Interviewer: The target is a putative endonuclease from Pontibacter: MMQGEPHYFVYIFGDQTHENVEIGVAGDLYKLTHTQAVPGVESKTARLVYYEHYSAESDALHRQEQLTRDSLDHAIYLIESVNPNWLDLSDTLDN

The starting binder is a nanobody, numbered sequentially like the target: QVQLVESGGGVVQAGGSLRLSCAASGSGYKPLVMAWYRQAPGNVRRLVAAIHTEIRLTNYEDSVRGRFTISRDNAENTVSLQMNSLKPEDTAIYYCNVKALNLETGDLEDSWGQGTQVTVSS

Here is the predicted structure of the unmutated complex.
């Protein structure tokens, strides 16, 4: 990944119940998970459980809209297909 | 649909090595997980190894850990399985699997190869 190029992430935070998710877009996923509370997430137990990388903001925003319009069950299916143990992915990020 | 082309199977003596390869193609898809499964006669298809496209996760079945290595090439649409120290119990049909996001629909889709036979003789 080249320094200075724009990076856009569609992310999902999940809580311990695996029944609540928050979907958003961020340009710096490391900063989001390590320096501030995620918008719309009230619980400190919520974890980054899924993300997708896009090089164009319009693609990331389109994808966020798709995910937000879908059911919670679809989001859970996606998380479990990629990250079946709901591991906290924030520790795998580069700063 | 993602199209998968598998190669690399065959017959080998115990202790030998084989490398399986799987090339994935299909415009409008974003691969998320690429994997190898195997199915021995009379058994269900089971995961052997999986590698993620962006998340730093790899998974191996316990019986192959340390002997098999899953990898992706720089093109990111080819997954390989290096199989070393092969044992007769590794004999199975090996299937490539790709879970890819259909960028048009937002659906996550599984694609499977036709399977390639690996036979390890004593």
């Amino acid at each position: 990944m080249m320094q200075g190029e724009p990076h856009y992430f569609v992310y999902i935070f999940g809580d311990q119940t695996h029944e609540n998710v928050e979907i958003g877009v961020a340009g710096d996923l490391y900063k989001l998970t390590h320096t501030q509370a995620v918008p719309g997430v009230e619980s400190k137990t919520a974890r980054l459980v899924y993300y997708e990388h896009y090089s164009a903001e319009s693609d990331a925003l389109h994808r966020q809209e798709q995910l937000t319009r879908d059911s919670l069950d679809h989001a859970i299916y996606l998380i479990e297909s990629v990250n079946p143990n709901w591991l906290d992915l924030s520790d795998t990020l580069d700063n | 649909q993602v199209q998968l082309v598998e190669s690399g199977g065959g017959v080998v003596q115990a202790g030998g090595s084989l490398r399986l390869s799987c090339a994935a193609s299909g415009s409008g898809y974003k691969p998320l997980v690429m994997a190898w499964y195997r199915q021995a006669p009379g058994n269900v298809r089971r995961l052997v190894a999986a590698i993620h496209t962006e998340i730093r996760l790899t998974n191996y079945e316990d019986s192959v850990r340390g002997r098999f290595t899953i990898s992706r090439d720089n093109a990111e649409n080819t997954v390989s399985l290096q199989m070393n120290s092969l044992k007769p119990e590794d004999t199975a049909i090996y299937y490539c699997n790709v879970k890819a996001l259909n960028l048009e629909t937002g659906d996550l889709e599984d694609s499977w190869g036709q399977g390639t036979q690996v036979t390890v003789s004593s």

Designer: Every structure and binding outcome here is computed rather than measured.

Interviewer: Is the binder mutant with L32M, K99R and L101K predicted to strengthen or weaken binding?

Designer: To weaken it greatly, leaving no reliable pose. In the reference, our best design so far, L32 in CDR1 rests on target Y50 and V82. In CDR3, K99 grazes target S81 and L101 lies against target R63. Lysine could repel that arginine, but the substitutions aren't separated.

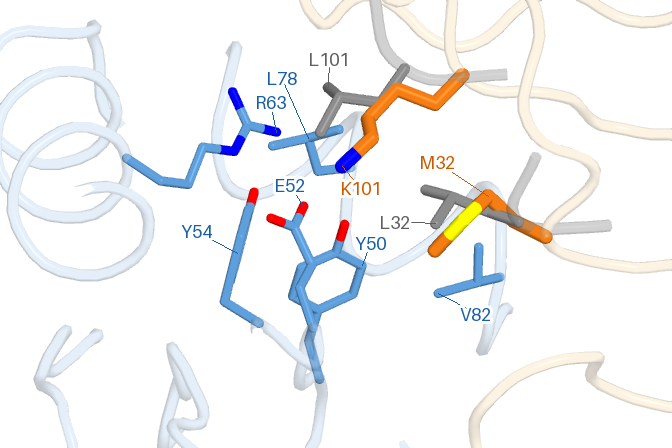
L32M and L101K near target Y50, R63 and V82, with old side chains gray, new ones orange and target residues blue. In every panel, a dashed line is a polar contact in that particular model; only those that persist from model to model count as bonds in the text.

Interviewer: Is K30L with E54L an upgrade or a downgrade?

Designer: A steep predicted downgrade, with no trustworthy pose. Binder K30 in CDR1 and E54 in CDR2 both hydrogen-bond to the backbone of target H53, on a strand, and K30 also contacts target Y54. Leucine side chains cannot make those bonds.

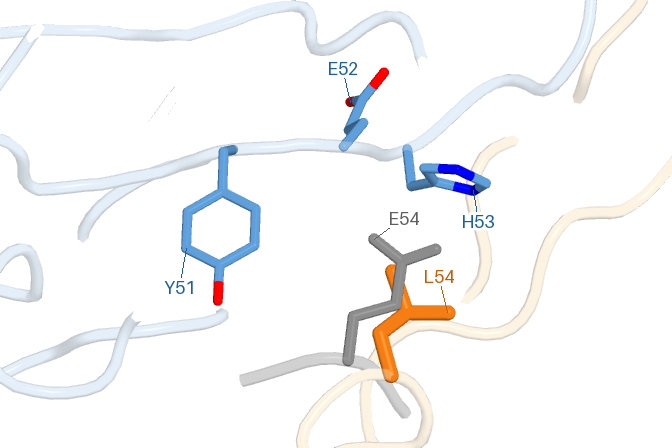
E54L laid onto the reference pose, beside target Y51, E52 and H53.

Interviewer: Tighter or looser after E54L with L108T?

Designer: Much looser in the prediction, and the placement is uncertain. Besides removing the polar group at binder 54, this shortens CDR3's L108, which covers Y77 and L78 on a target helix. Threonine probably covers that greasy patch poorly.

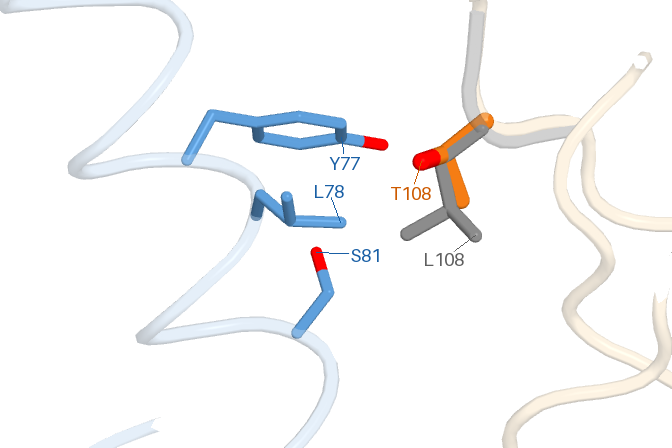
L108T overlaid on the reference pose, near target Y77, L78 and S81.

Interviewer: True or false: the E54L, D110I mutant binds less tightly than the reference.

Designer: True, far less tightly by prediction, with no dependable pose. D110 in CDR3 only brushes target Y77. E54L recurs in these losses, making it a suspect, though it never appears alone.

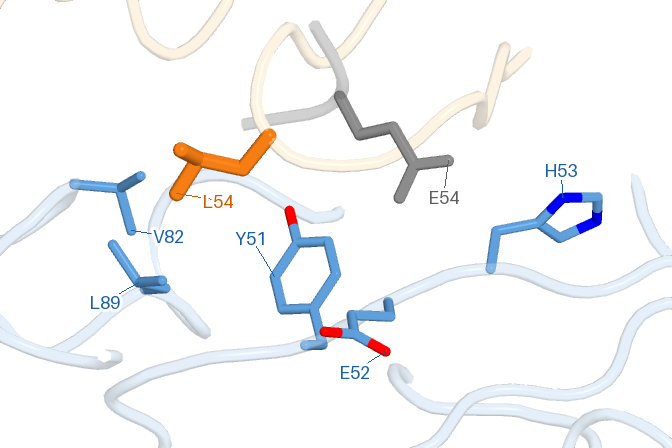
E54L with target Y51, E52 and H53.

Interviewer: Do L32Y, H52L and L103H strengthen or weaken binding?

Designer: They're predicted to weaken it sharply, and no clear pose emerges. Binder H52 in CDR2 rests on target V82 and hydrogen-bonds to its backbone, which leucine's side chain cannot do. Tyrosine may crowd binder L32's spot. CDR3's L103 bonds to target Q66 through its backbone, so that substitution is harder to read.

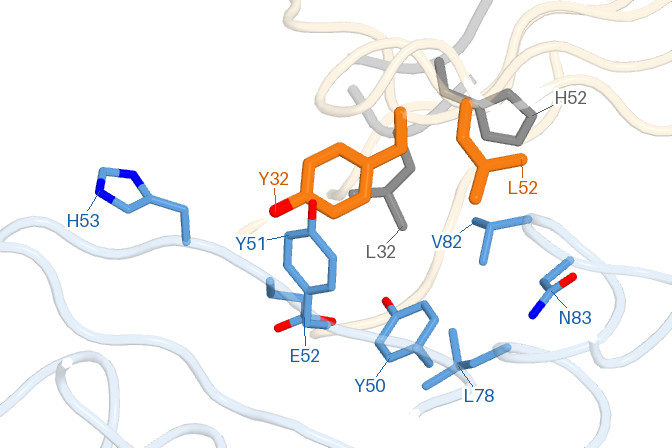
L32Y and H52L around target Y50 and V82.

Interviewer: Upgrade or downgrade for L101K, E104R and T105M, all in CDR3?

Designer: A large computed downgrade, without a convincing pose. In the reference, the binder's E104 backbone bonds to target Q66, and T105 skims that residue. The mutant adds positive charge near target R63, plausibly an unfavorable pairing.

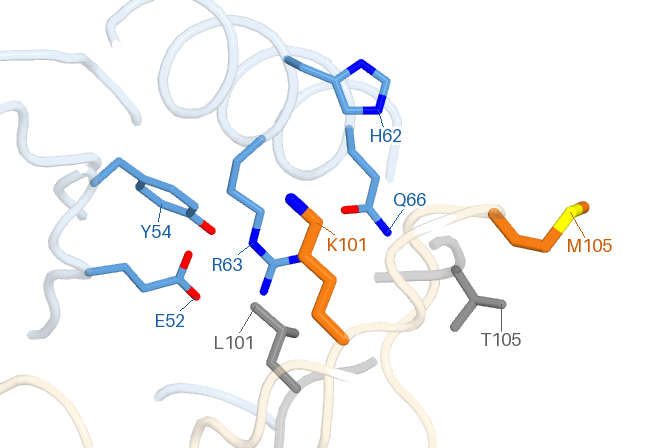
L101K and T105M near target R63 and Q66.

Interviewer: Tighter or looser with G106Q alone?

Designer: Predicted to be much looser. This CDR3 glycine makes a backbone hydrogen bond to target R63, while glutamine leans on target Q66 instead. Glycine permits backbone shapes that other residues resist, so the loop may need it to fit against this helix.

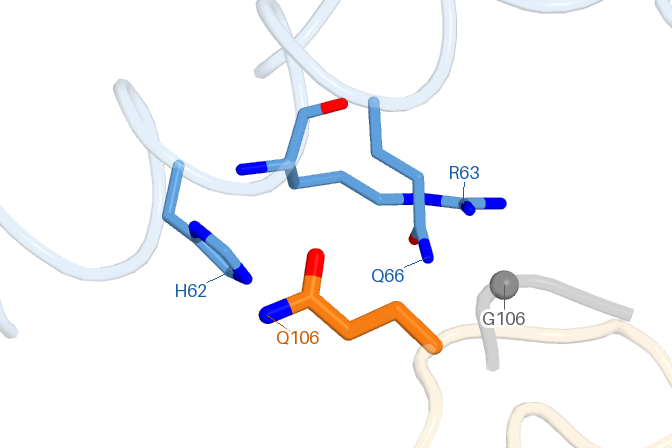
G106Q beside target H62, R63 and Q66.

Interviewer: True or false: L57I, L103D and L108Q together loosen binding.

Designer: True, the predicted loss is large and the pose unresolved. Binder L57 in CDR2 touches L87 in a target loop, and isoleucine changes its shape. Binder 103 gains a charge, while 108 turns polar where it faced target Y77 and L78. Any could contribute.

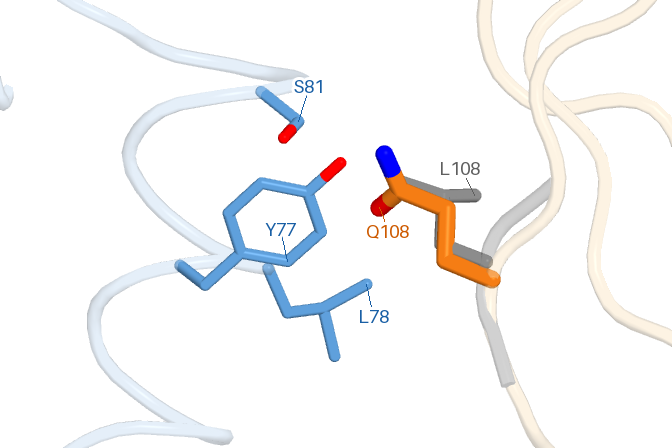
L108Q superimposed on the reference pose, by target Y77, L78 and S81.

Interviewer: Does E54Q with R56K, both in CDR2, strengthen or weaken binding?

Designer: It's predicted to strengthen it, and this becomes the reference. Binder Q54 keeps the bond to target H53's backbone and adds contact with target E52. K56 preserves arginine's salt bridge to target D94. Removing a negative charge beside E52 may help, though the substitutions aren't isolated. Meanwhile, binder L32 and L108 lose their contacts with target Y50 and L78, respectively.

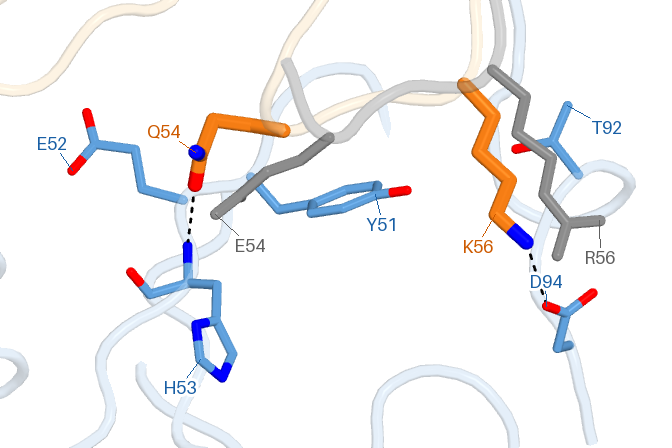
E54Q and R56K with target E52, H53 and D94.

Interviewer: Are L32Y, L57P and E104N an upgrade or a downgrade?

Designer: A major downgrade in the model, with no credible pose. Tyrosine adds bulk where binder L32 meets target V82. Binder L57 hardly reaches V82, but proline could distort CDR2. Asparagine could in principle keep binder 104's backbone bond to target Q66.

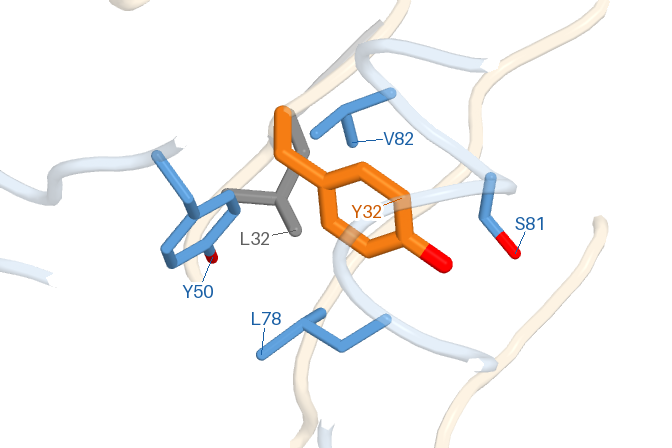
L32Y laid over the reference pose, near target Y50, L78 and V82.

Interviewer: Tighter or looser after K30Y and Q54R?

Designer: Far looser, as predicted, with the binder's position unsettled. Both side chains that bond to target H53's backbone are replaced. Arginine might seem suited to target E52, but its length, or tyrosine's rigid ring, may spoil the bonding geometry.

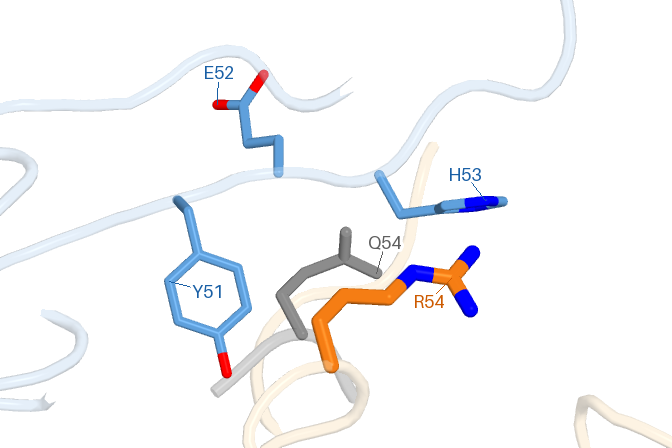
Q54R placed on the reference pose, beside target Y51, E52 and H53.

Interviewer: True or false: the K30F, I55V, L101K mutant binds less tightly.

Designer: True, by a wide predicted margin, and no pose is reliable. Phenylalanine cannot make binder K30's hydrogen bond, and lysine again replaces the leucine facing target R63. Valine also trims CDR2's I55, which sits against target Y51 and L89.

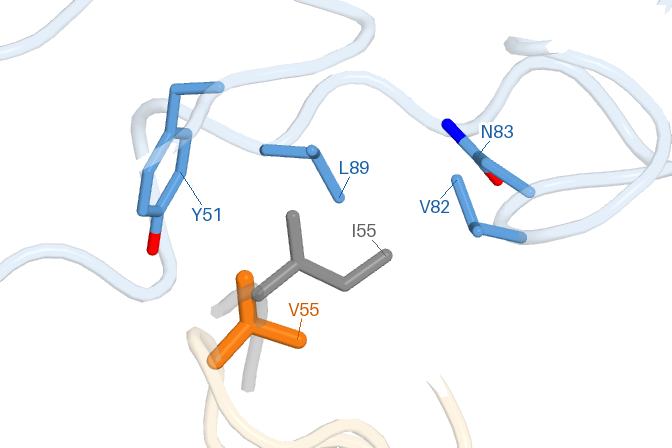
I55V overlaid on the reference pose, among target Y51, V82, N83 and L89.

Interviewer: Does K30Y with H52Y strengthen or weaken binding?

Designer: It's expected to weaken it severely, leaving the pose in doubt. Binder K30 and H52 bond to the target backbone at H53 and V82, respectively. Tyrosine can hydrogen-bond too, but probably puts its hydroxyl in the wrong place.

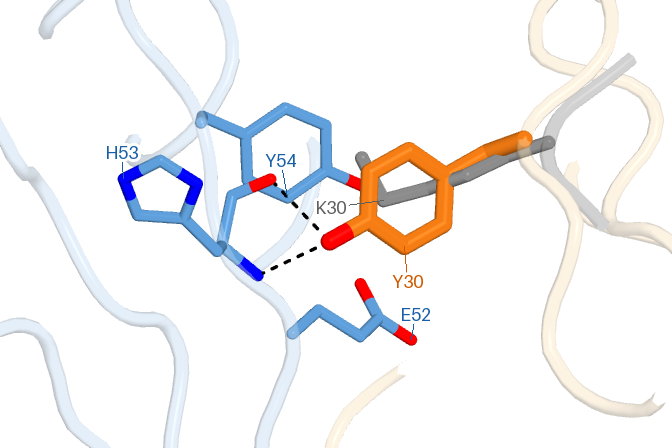
K30Y near target E52, H53 and Y54.

Interviewer: Upgrade or downgrade with I55V, E104Q and L108I?

Designer: A big predicted downgrade. Binder V55 still meets target Y51 and L89, and I108 reaches target L78 as well as Y77. However, binder Q104 loses the backbone bond to target Q66 and only grazes it. That loss or the smaller valine could be responsible.

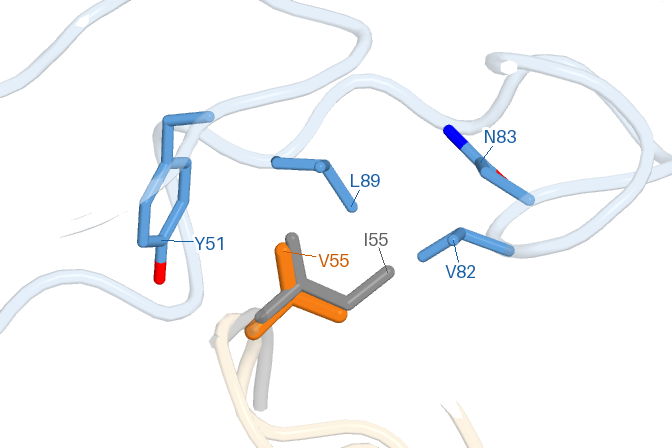
I55V among target Y51, V82, N83 and L89.

Interviewer: Tighter or looser with just I55L?

Designer: Much looser in the computation. Leucine still contacts target Y51 and L89. Binder Q54 loses target E52, yet binder L32, L57 and K99 gain contacts with target Y50, L89 and S81, respectively. The contacts don't explain so large a drop.

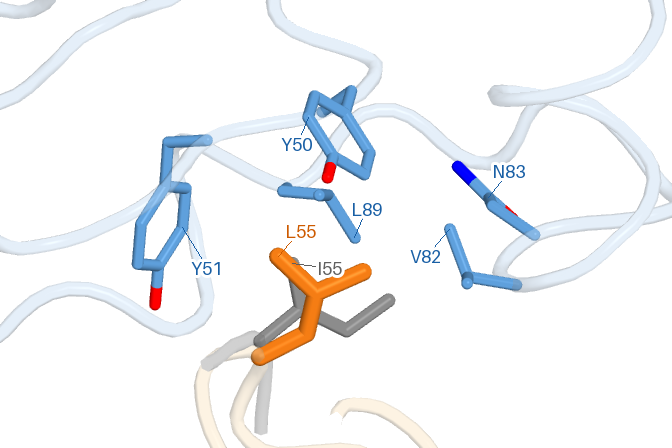
I55L with target Y50, Y51, V82 and L89.

Interviewer: True or false: I55W binds less tightly than the reference.

Designer: False, it's predicted to bind more tightly and becomes the reference. Tryptophan retains target Y51 and L89, extends to Y50, V82 and N83, and hydrogen-bonds to Y51's backbone. Its broad ring apparently fills space that the smaller side chains leave open.

The pose shifts too. Binder L32 moves from target V82 to E52, and binder L47 and A50 meet target P84 and V82. Binder K30 loses contact with target Y54, and binder H52 loses its bond to V82.

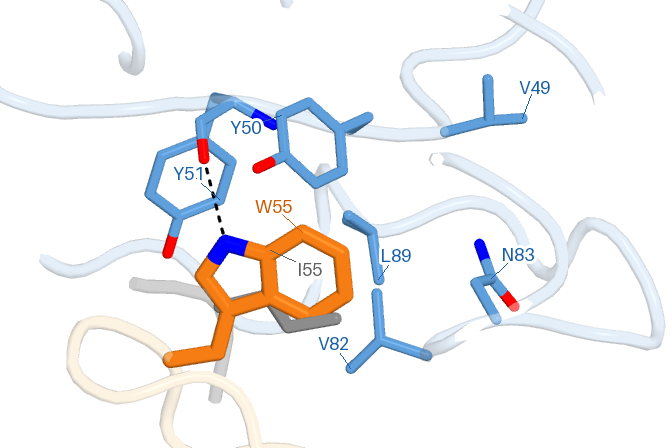
I55W among target Y50, Y51, V82, N83 and L89.

Interviewer: Does K56H with L57M strengthen or weaken binding?

Designer: It's predicted to weaken it considerably. Binder M57 settles against target L87 and L89, which leucine only skimmed, and binder V33 and L108 gain target S81 and Y77. But histidine, shorter and mostly uncharged, loses the salt bridge to target D94, a plausible cause. Binder W55 and L101 also lose target N83 and Y54.

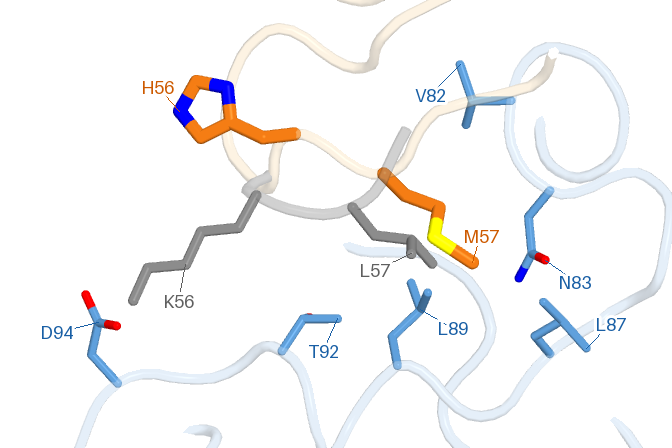
K56H and L57M near target L87, L89 and D94.

Interviewer: Are P31F, V33M and L57M an upgrade or a downgrade?

Designer: A predicted upgrade, and the new reference. In CDR1, neither proline nor phenylalanine at 31 touches the target steadily, and M33 rests on target V82 as valine did. Binder M57 makes fuller contact with target L87.

The pose shifts again, restoring binder K30's contact with target Y54 and binder H52's bond to V82. Binder L32 trades target E52 for Y50, while the L47 and A50 contacts disappear. No substitution can take sole credit, but L57M's presence here points to K56H as the previous mutant's likelier problem.

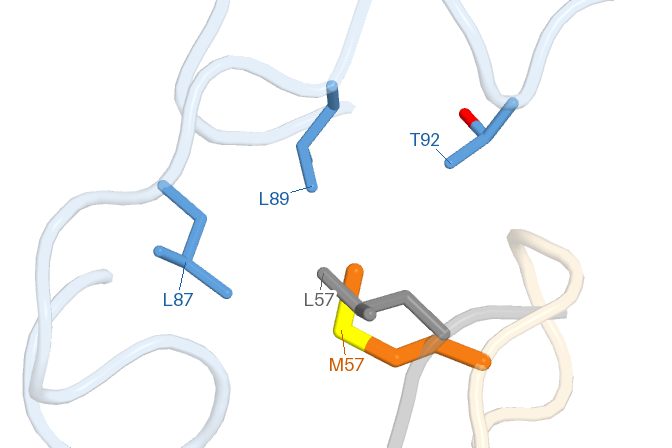
L57M beside target L87, L89 and T92.

Interviewer: Which design is best overall?

Designer: That last one, carrying P31F, V33M, E54Q, I55W, R56K and L57M. It has a confidently modelled interface and is predicted to bind far better than the start.

Its sequence is: QVQLVESGGGVVQAGGSLRLSCAASGSGYKFLMMAWYRQAPGNVRRLVAAIHTQWKMTNYEDSVRGRFTISRDNAENTVSLQMNSLKPEDTAIYYCNVKALNLETGDLEDSWGQGTQVTVSS

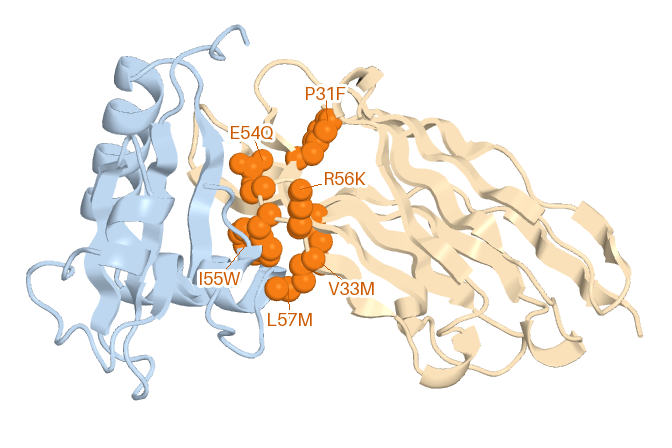
The final complex, with the target pale blue, the binder pale orange and side chains that differ from the start as orange spheres.

Interviewer: What does this target want from a binder?

Designer: The predictions favor tryptophan at binder 55, spanning target Y50, Y51, V82, L89 and T92. Around it, they favor polar side chains that reach the target's backbone: K30 and Q54 for H53, and H52 for V82. Nonpolar binder L32, M33, M57 and L108 cover target Y50, V82, L87 and the Y77–L78 patch, respectively. CDR3 lies along the helical surface, with L101 on target R63, the backbones of 103 and 104 bonding to Q66, and G106 now bonding to H74. Lysine at binder 56 seems worth keeping, although its salt bridge isn't among the final contacts.

The clearest things to avoid are glutamine at binder 106 and leucine at 55, each costly alone. Leucine at 54, lysine at 101, replacements for K30 or H52, and polar residues at 108 also look unfavorable, but that evidence comes only from combined substitutions.